Replacements in an antibody Fv against a Psychrobacter helix-turn-helix protein

The target is a helix-turn-helix type 11 domain-containing protein from Psychrobacter.

Target sequence: MGKSLNLNRSTKSPLDNFYTIFAAVRGSNGITTAGIESLTKLNRRTIERHVKRMVQEGLISCIPRRPSGYIYQIKSEE

Starting Fv, with heavy (H:) and light (L:) chains each numbered sequentially: VH: EVQLVESGGGLVQPGGSLRLSCAASGFTISSYSMSWVRQAPGKGLEWVATIIFLAGRTYYLDSVKGRFTISRDSSKNTLYLQMNSLRAEDTAVYYCAPLIDFYFAYWGQGTLVTVSS VL: DIQMTQSPSSLSASVGDRVTITCKASQNIDDELAWYQQKPGKAPKTLIYLASNLHTGVPSRFSGSGSGTDFTLTISSLQPEDFATYFCLQTDNYPLTFGQGTKVEIK

Modelled complex:
Amino acid sequence: MGKSLNLNRSTKSPLDNFYTIFAAVRGSNGITTAGIESLTKLNRRTIERHVKRMVQEGLISCIPRRPSGYIYQIKSEE
Amino acid sequence: EVQLVESGGGLVQPGGSLRLSCAASGFTISSYSMSWVRQAPGKGLEWVATIIFLAGRTYYLDSVKGRFTISRDSSKNTLYLQMNSLRAEDTAVYYCAPLIDFYFAYWGQGTLVTVSS
Amino acid sequence: DIQMTQSPSSLSASVGDRVTITCKASQNIDDELAWYQQKPGKAPKTLIYLASNLHTGVPSRFSGSGSGTDFTLTISSLQPEDFATYFCLQTDNYPLTFGQGTKVEIK
């Protein structure tokens, strides 16, 4: 697993961003954009772009939090 | 080294079927969303189908829905396109490509499908 | 569906010329646009991703700009190896759609 298409070890590929962000969400029990920023060191726009696509594609869920913001998590039981 | 090798193209009559294969090496195919993109001779590029990593959700070009099926076999690290009820307008070179972070980063060499009487 | 309209369909230019190709989306796609180069008989090759990021190994004479609906690929000083057909691609939503292509011929 680990070094497959992330093999762009010689470049700063968006490939690393997608799986890096997904791994942060999978490794948490619900996480905010700020939490993903802290774990991945990626900027907020990059994270927002990827999580938007992951939600659209059914890989993660986006849950509103009070008083504001969102929590992202892997869809349960999958 | 990443490699994508398409095969299974050929000459087929209208109404016929073909199964295209894309053998991947240098990465695990099921860890990425995978697509087929085609190009009719002398024409532009046209996206055909995508299978999403993990969940296996699929998307299709409207004109191929119900006729084409994208699938993968993780044990063989191979992507497939089953093409049934082929029409003349399906004549094209078919490329396989991973959809990575909103673009097609790598492409195979393509395999030619010709549908003619 | 999101339509991508490229301009021009073809152009002729001399080595050293500045070449500009535009791509217009029928609705806002933010920056989810890529540019590809294709030479006859070859698979497409990535030039630009997310509107403005240069793909690894692509010469710095290539640049991309734009967001929303209007996007531009620029070749600052055309080289003999740059004659090819260029395509934009939007990945904001399915179906994924390409522009019709721009053929660049060297005069």
């Amino acid at each position: 697993m680990g070094k497959s298409l992330n093999l762009n070890r010689s470049t700063k590929s968006p490939l690393d961003n997608f799986y890096t962000i997904f791994a942060a969400v999978r490794g948490s029990n619900g996480i905010t954009t700020a939490g993903i920023e802290s774990l991945t060191k990626l900027n907020r726009r990059t994270i927002e772009r990827h999580v938007k696509r992951m939600v659209q594609e059914g890989l993660i869920s986006c849950i509103p939090r009070r008083p504001s913001g969102y929590i992202y998590q892997i869809k349960s039981e999958e | 080294e990443v490699q994508l090798v398409e095969s299974g193209g050929g000459l087929v009559q209208p109404g016929g079927s073909l199964r295209l294969s894309c053998a991947a090496s240098g990465f695990t195919i099921s860890s990425y969303s995978m697509s087929w993109v085609r190009q009719a001779p002398g024409k532009g590029l046209e996206w055909v189908a995508t299978i999403i990593f993990l969940a296996g959700r699929t998307y299709y070009l409207d004109s191929v829905k119900g006729r084409f099926t994208i699938s993968r076999d993780s044990s063989k690290n191979t992507l497939y396109l089953q093409m049934n009820s082929l029409r003349a307008e399906d004549t094209a070179v078919y490329y396989c490509a991973p959809l990575i972070d909103f673009y097609f980063a790598y492409w195979g060499q393509g395999t030619l499908v010709t549908v003619s009487s | 569906d999101i339509q991508m309209t490229q301009s021009p369909s073809s152009l002729s230019a001399s080595v050293g010329d500045r070449v500009t190709i535009t791509c217009k989306a029928s609705q806002n796609i933010d920056d989810e646009l890529a540019w590809y180069q294709q030479k006859p008989g070859k698979a497409p090759k990535t030039l630009i991703y997310l509107a403005s990021n240069l793909h690894t190994g692509v010469p710095s004479r290539f640049s991309g700009s734009g967001s929303g609906t209007d996007f531009t690929l620029t070749i600052s000083s055309l080289q003999p190896e740059d004659f090819a057909t260029y395509f934009c691609l939007q990945t904001d939503n399915y179906p994924l759609t390409f522009g019709q292509g721009t053929k660049v011929e060297i005069k």

Nothing here is measured: every structure and every change in binding is a model's prediction.

Trial 1 makes H:D101H in CDR-H3. The parent sequence, meaning the best design so far, is the starting Fv, which has no reliable pose and so no contacts to assign. For this variant, we'd expect binding on par with the parent's. Its placement is just as uncertain, and the aspartate stays.

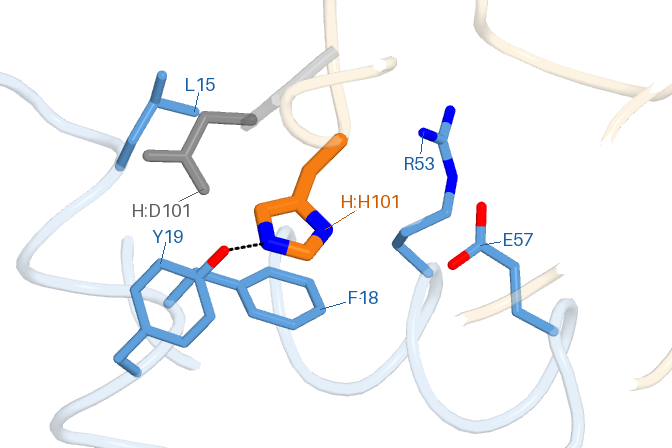
H:D101H near target F18, Y19 and R53, with the old binder laid onto the new pose; in close-ups, old side chains are gray, new ones orange and target residues blue. These views use one predicted model apiece and draw its polar contacts as dashes; the text goes by what most predictions agree on, which may be fewer bonds.

Trial 2 makes H:I100P at the neighbouring position, also without known contacts. Its predicted effect is to reduce binding. No clear pose emerges. Proline may restrict the loop unfavorably, but no contacts can confirm that.

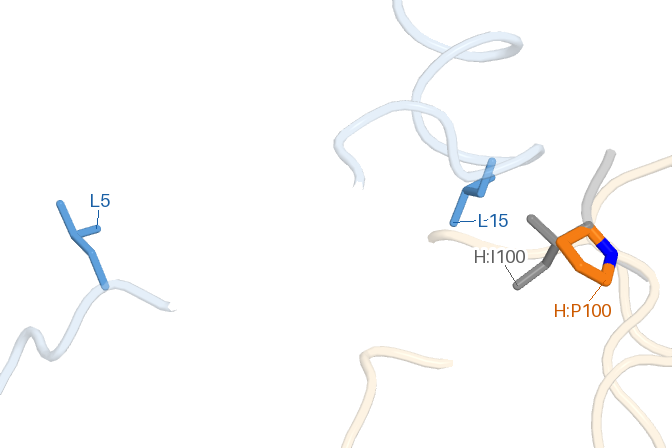
H:I100P with target L5 and L15.

Trial 3 makes H:F102W/Y103T, changing two CDR-H3 aromatics whose partners are unknown. Basically, the pair pushes predicted binding downward. The Fv still does not settle on the target, and the two effects cannot be separated.

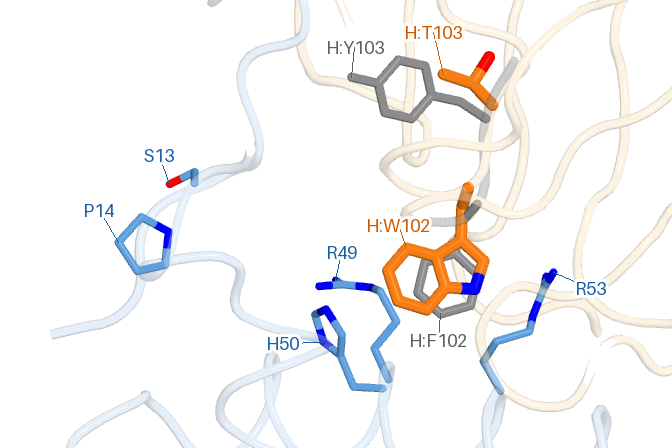
H:F102W/Y103T with target R49, H50 and R53.

Trial 4 makes H:S33L/L54F/A55P/A105D, across all three heavy-chain CDRs of the still unplaced Fv. The computed binding verdict: greatly improved. A defined pose appears. H:L33 rests against target F18 and Y19, H:F54 against Y19, F22 and R26, and H:P55 against F22 and L59, while H:D105 forms a salt bridge with target R9. The added nonpolar surface probably suits the aromatic face of this target helix, though no single replacement can take the credit. All four enter the parent sequence.

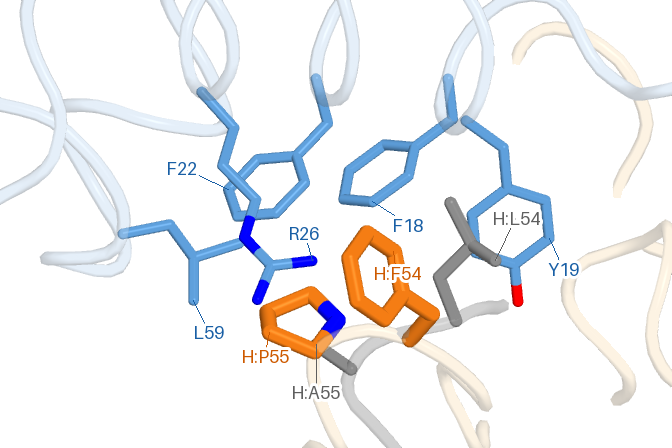
H:L54F/A55P with target Y19, F22, R26 and L59, the old binder laid onto the new pose.

Trial 5 makes H:Y32Q/D101R. H:Y32, in CDR-H1, hydrogen-bonds to the backbone of target P14 and lies against D16. H:D101 hydrogen-bonds to target N17 and H50 and, through its backbone, to D16 and R49, despite sharing D16's charge. The variant is predicted to bind far more weakly than the parent. It has no dependable pose. Losing the ring could be responsible, as could placing a long cation beside target R49.

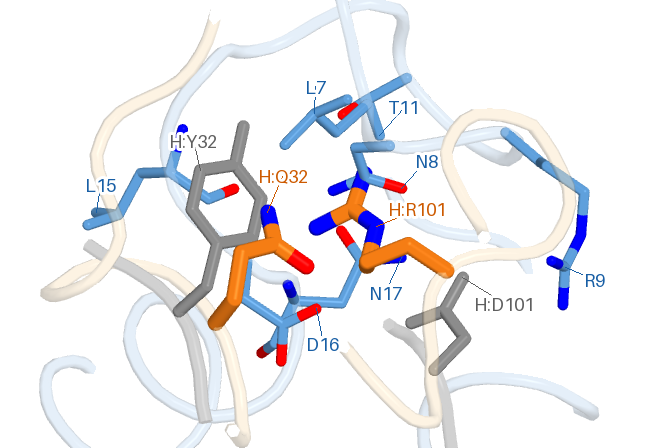
H:Y32Q/D101R laid onto the parent's pose, with target L15, D16 and N17.

Trial 6 makes H:S31E/Y32H/F54I/P55A. H:S31 touches target L15 and pairs backbones with D16, beside H:Y32, while H:F54 and H:P55 cover the patch around target F22. We'd expect weaker binding than the parent's. The pose shifts: H:E31 meets target Y19, H:H32 keeps D16 but loses P14, H:I54 contacts F22 and L59, and H:A55 has no stable partner. The smaller CDR-H2 side chains may cover the patch less well, but the CDR-H1 changes could matter as much.

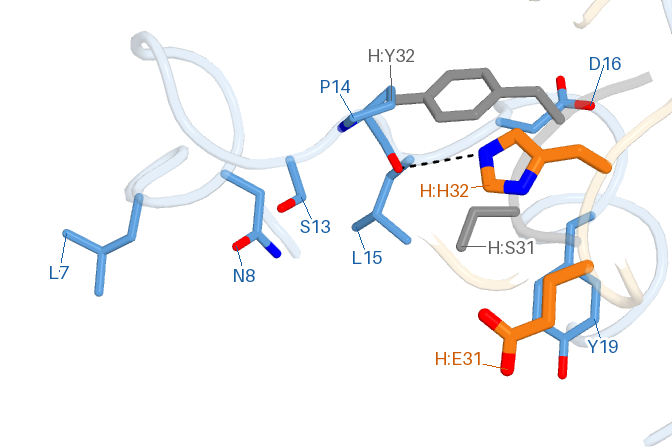
H:S31E/Y32H with target P14, L15, D16 and Y19.

Trial 7 makes L:N93G in CDR-L3, where the asparagine only grazes target Q56 and E57. The modelled effect is to improve binding. Glycine makes no lasting contact, so contacts do not explain the gain; perhaps the loop bends more comfortably. L:G93 joins the parent sequence.

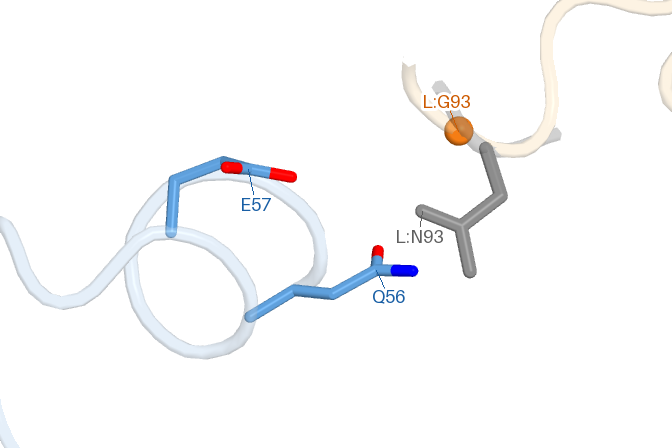
L:N93G with target Q56 and E57.

Trial 8 makes H:R57K in CDR-H2. The arginine hydrogen-bonds to the backbone of target E57 and G58 and leans on L59. Basically, predicted binding moves downward. Lysine keeps only the E57 bond, and a new salt bridge from L:D31 to target R49 does not compensate. Charge alone seems insufficient here: the broad guanidinium can span neighbouring carbonyls in a way an amine cannot.

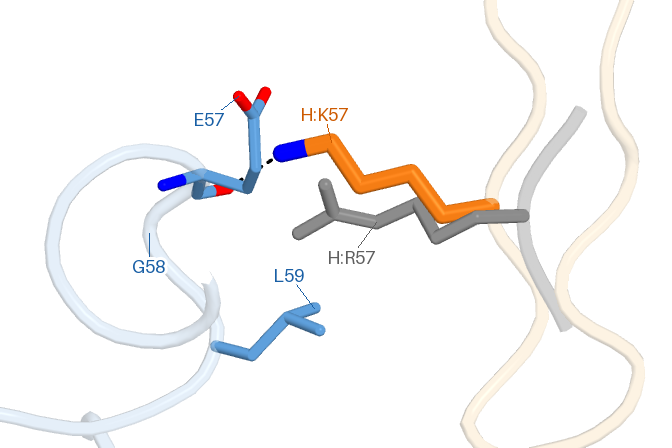
H:R57K with target E57, G58 and L59.

Trial 9 makes H:F53W, at a CDR-H2 residue whose backbone hydrogen-bonds to target Y19. The predicted binding verdict: much worse. Tryptophan packs against Y19, but the hydrogen bond disappears, H:S31 releases target L15 and D16, and H:I52 leaves F18. The larger ring probably pushes its neighbours out of position.

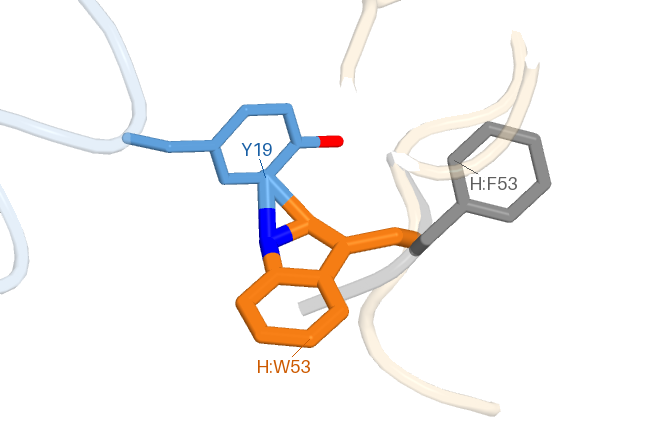
H:F53W with target Y19.

Trial 10 makes H:F102A. This CDR-H3 ring sits among target F18, H50 and R53. The variant is expected to show far weaker binding than the parent. The model can no longer place it with confidence. A methyl group likely leaves a hollow where the ring joined the faces of two target helices.

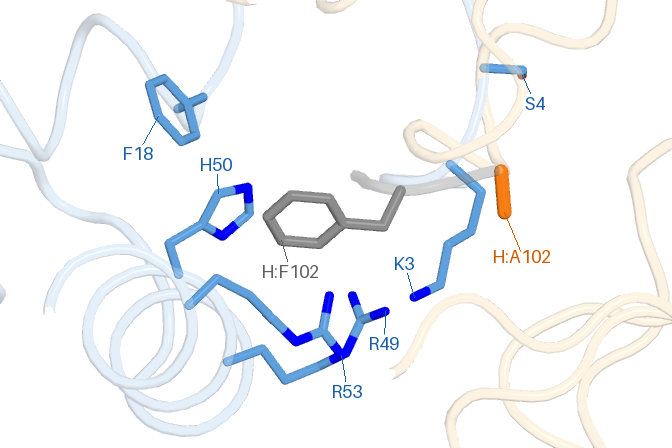
H:F102A laid onto the parent's pose, with target F18, H50 and R53.

Trial 11 makes H:D101N. The aspartate hydrogen-bonds to target N17, H50 and R49, close to the like-charged D16. We'd expect much weaker binding than the parent's. The pose becomes uncertain even though the side chain barely changes size. The carboxylate's charge, or its ability to accept hydrogen bonds on both oxygens, apparently outweighs any repulsion from D16. Histidine was neutral here in trial 1, but there was then no defined interface to lose.

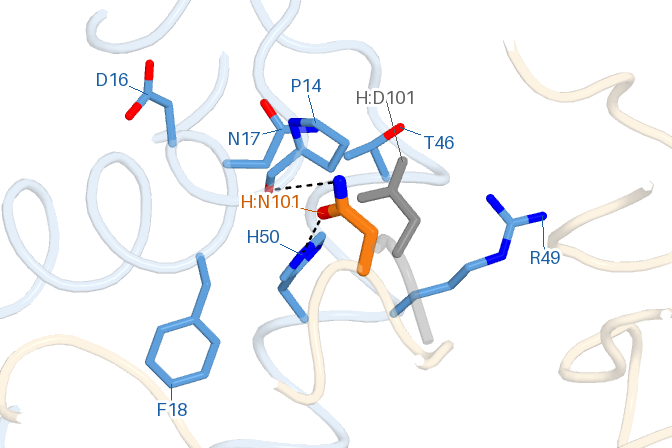
H:D101N with target D16, N17, R49 and H50.

Trial 12 makes H:F27Y/S30D/D101M with L:D30F. H:F27 touches target L5, H:S30 brushes Y19, H:D101 holds N17 and H50, and L:D30 forms a salt bridge with K52. The computed effect is a large reduction in binding. No reliable pose remains. Given trial 11, losing H:D101 could suffice, so the other replacements cannot be judged individually.

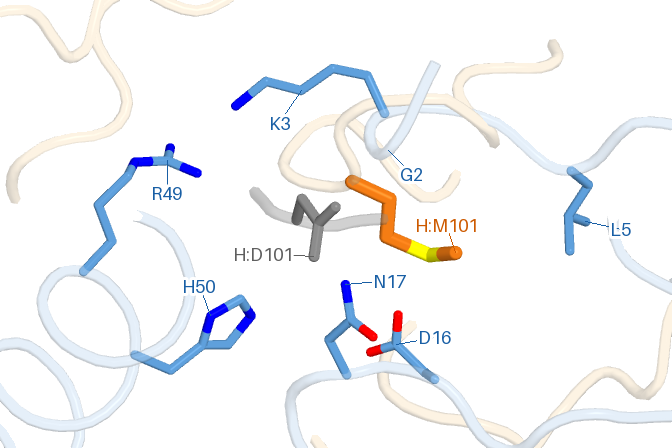
H:D101M laid onto the parent's pose, with target D16, N17, R49 and H50.

Trial 13 makes H:D105A, a return to the starting residue in CDR-H3. In the current parent, the aspartate no longer has a consistent target partner. Basically, predicted binding goes nowhere. Alanine has no partner either, although some contacts rearrange elsewhere. The R9 salt bridge of trial 4 therefore looks dispensable, pointing to the other three replacements as the source of that gain. The parent keeps H:D105.

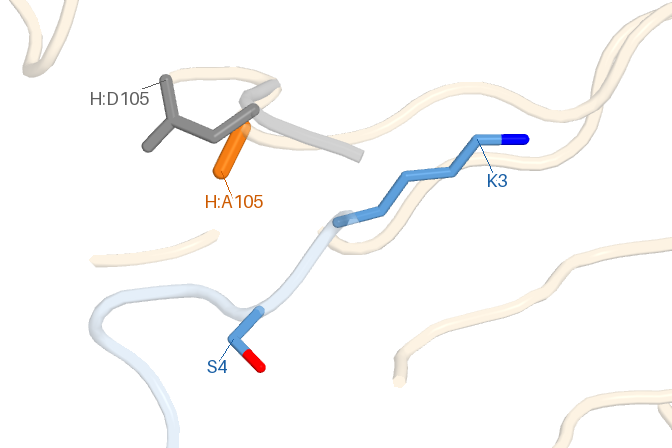
H:D105A with target K3 and S4.

Trial 14 makes L:T91N in CDR-L3, where the threonine's backbone hydrogen-bonds to target R53. The modelled binding verdict: improved. Asparagine keeps that bond and adds no contact, while H:I100 loses touch with target L5, so the reason is unclear. L:N91 is carried forward.

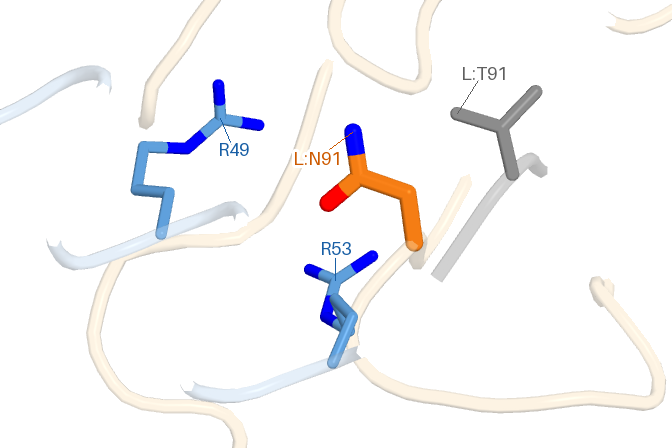
L:T91N with target R49 and R53.

Trial 15 makes L:Y49H/P95R, in the framework and CDR-L3 respectively. Neither old residue has a persistent target contact. The variant is predicted to bind more strongly than the parent. The new residues also stay off the target, but L:N91 gains a further hydrogen bond to target R53, L:D92 moves its salt bridge from K52 to R53, and L:Y94 reaches F18 as H:F102 leaves it. The benefit is probably indirect, through a resettling of CDR-L3, and cannot be assigned to either replacement. Both enter the parent sequence.

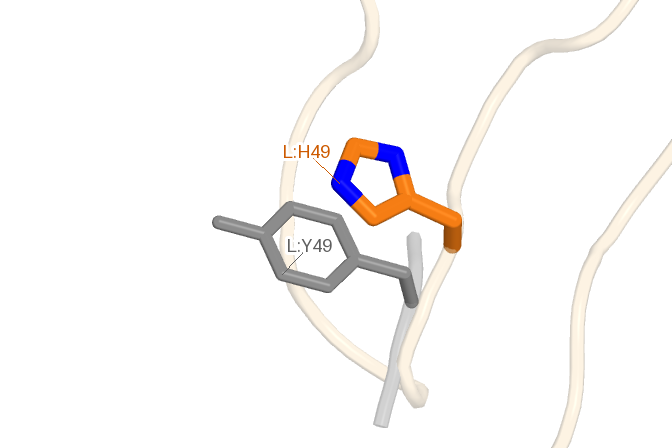
L:Y49H, with no target residue near enough to draw.

Trial 16 makes H:I52L/F53L/D101E with L:G93P. H:I52 lies on target F18 and Y19, the H:F53 backbone bonds to Y19, H:D101 holds N17 and H50, and L:G93 skims R53. We'd expect far weaker binding than the parent's. The variant lacks a trustworthy pose. Glutamate may be too long for the aspartate's site, but proline in place of glycine or the reshaped CDR-H2 could also be the cause.

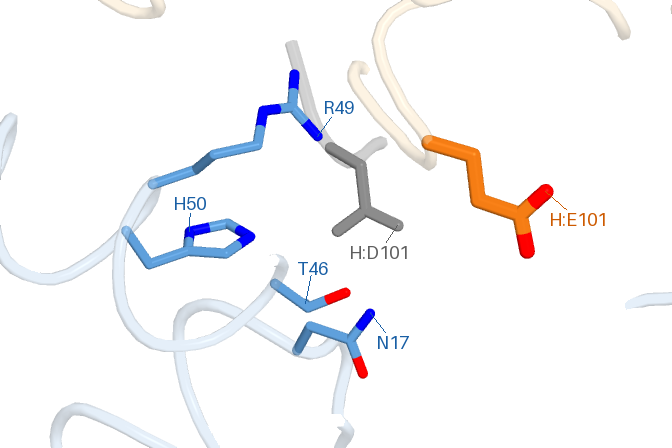
H:D101E laid onto the parent's pose, with target N17, R49 and H50.

Trial 17 makes H:S31K/L33V/F54S with L:D31Y. H:S31 contacts target L15 and D16, H:L33 covers F18 and Y19, H:F54 covers F22 and R26, and L:D31 forms a salt bridge with R45. The predicted effect is to reduce binding sharply. The defined pose is lost. Shrinking the nonpolar side chains while removing an acid plausibly weakens both the aromatic and the charged parts of the interface.

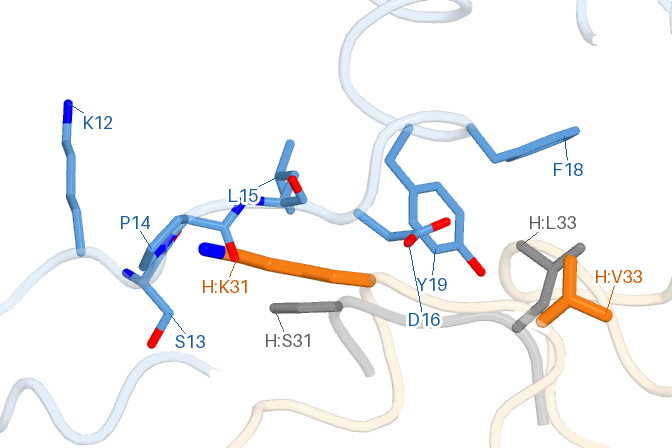
H:S31K/L33V laid onto the parent's pose, with target L15, D16, F18 and Y19.

The best design overall comes from trial 15 and carries H:S33L/L54F/A55P/A105D and L:Y49H/T91N/N93G/P95R. It has a confidently modelled interface and far better predicted binding than the start.

Final Fv: VH: EVQLVESGGGLVQPGGSLRLSCAASGFTISSYLMSWVRQAPGKGLEWVATIIFFPGRTYYLDSVKGRFTISRDSSKNTLYLQMNSLRAEDTAVYYCAPLIDFYFDYWGQGTLVTVSS VL: DIQMTQSPSSLSASVGDRVTITCKASQNIDDELAWYQQKPGKAPKTLIHLASNLHTGVPSRFSGSGSGTDFTLTISSLQPEDFATYFCLQNDGYRLTFGQGTKVEIK

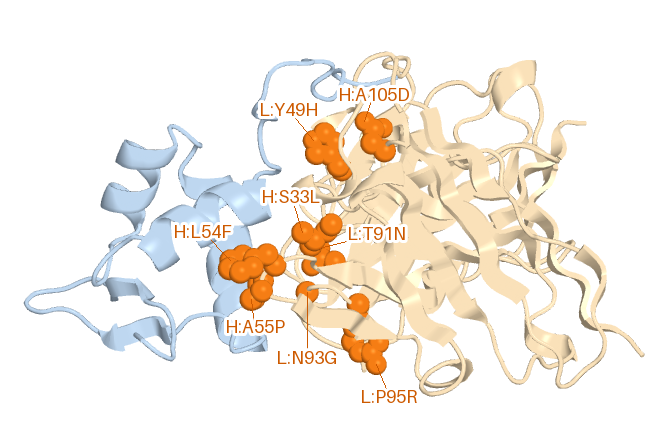
The final complex, with the target pale blue, the binder pale orange and side chains that differ from the start as orange spheres.

For this target, the predictions favor nonpolar cover over F18, Y19, F22 and L59, supplied by H:L33, H:I52, H:F54 and H:P55, although none of these was tested alone. They favor phenylalanine over tryptophan at H:53, arginine at H:57 for the backbone near target E57, and a ring at H:102 against target R49, H50 and R53. At H:101 they favor aspartate, facing target N17 and H50, over even its closest amide analogue.

On the target's basic face, the best model pairs L:D31 with R45, L:E32 with R49, L:D30 with K52 and L:D92 with R53, so acidic side chains look suitable there. CDR-L3 fares better with L:N91 and L:G93, while H:105 takes aspartate or alanine equally. The predictions argue against neutralizing H:D101, shrinking H:F102, swapping H:R57 for lysine or adding bulk at H:53.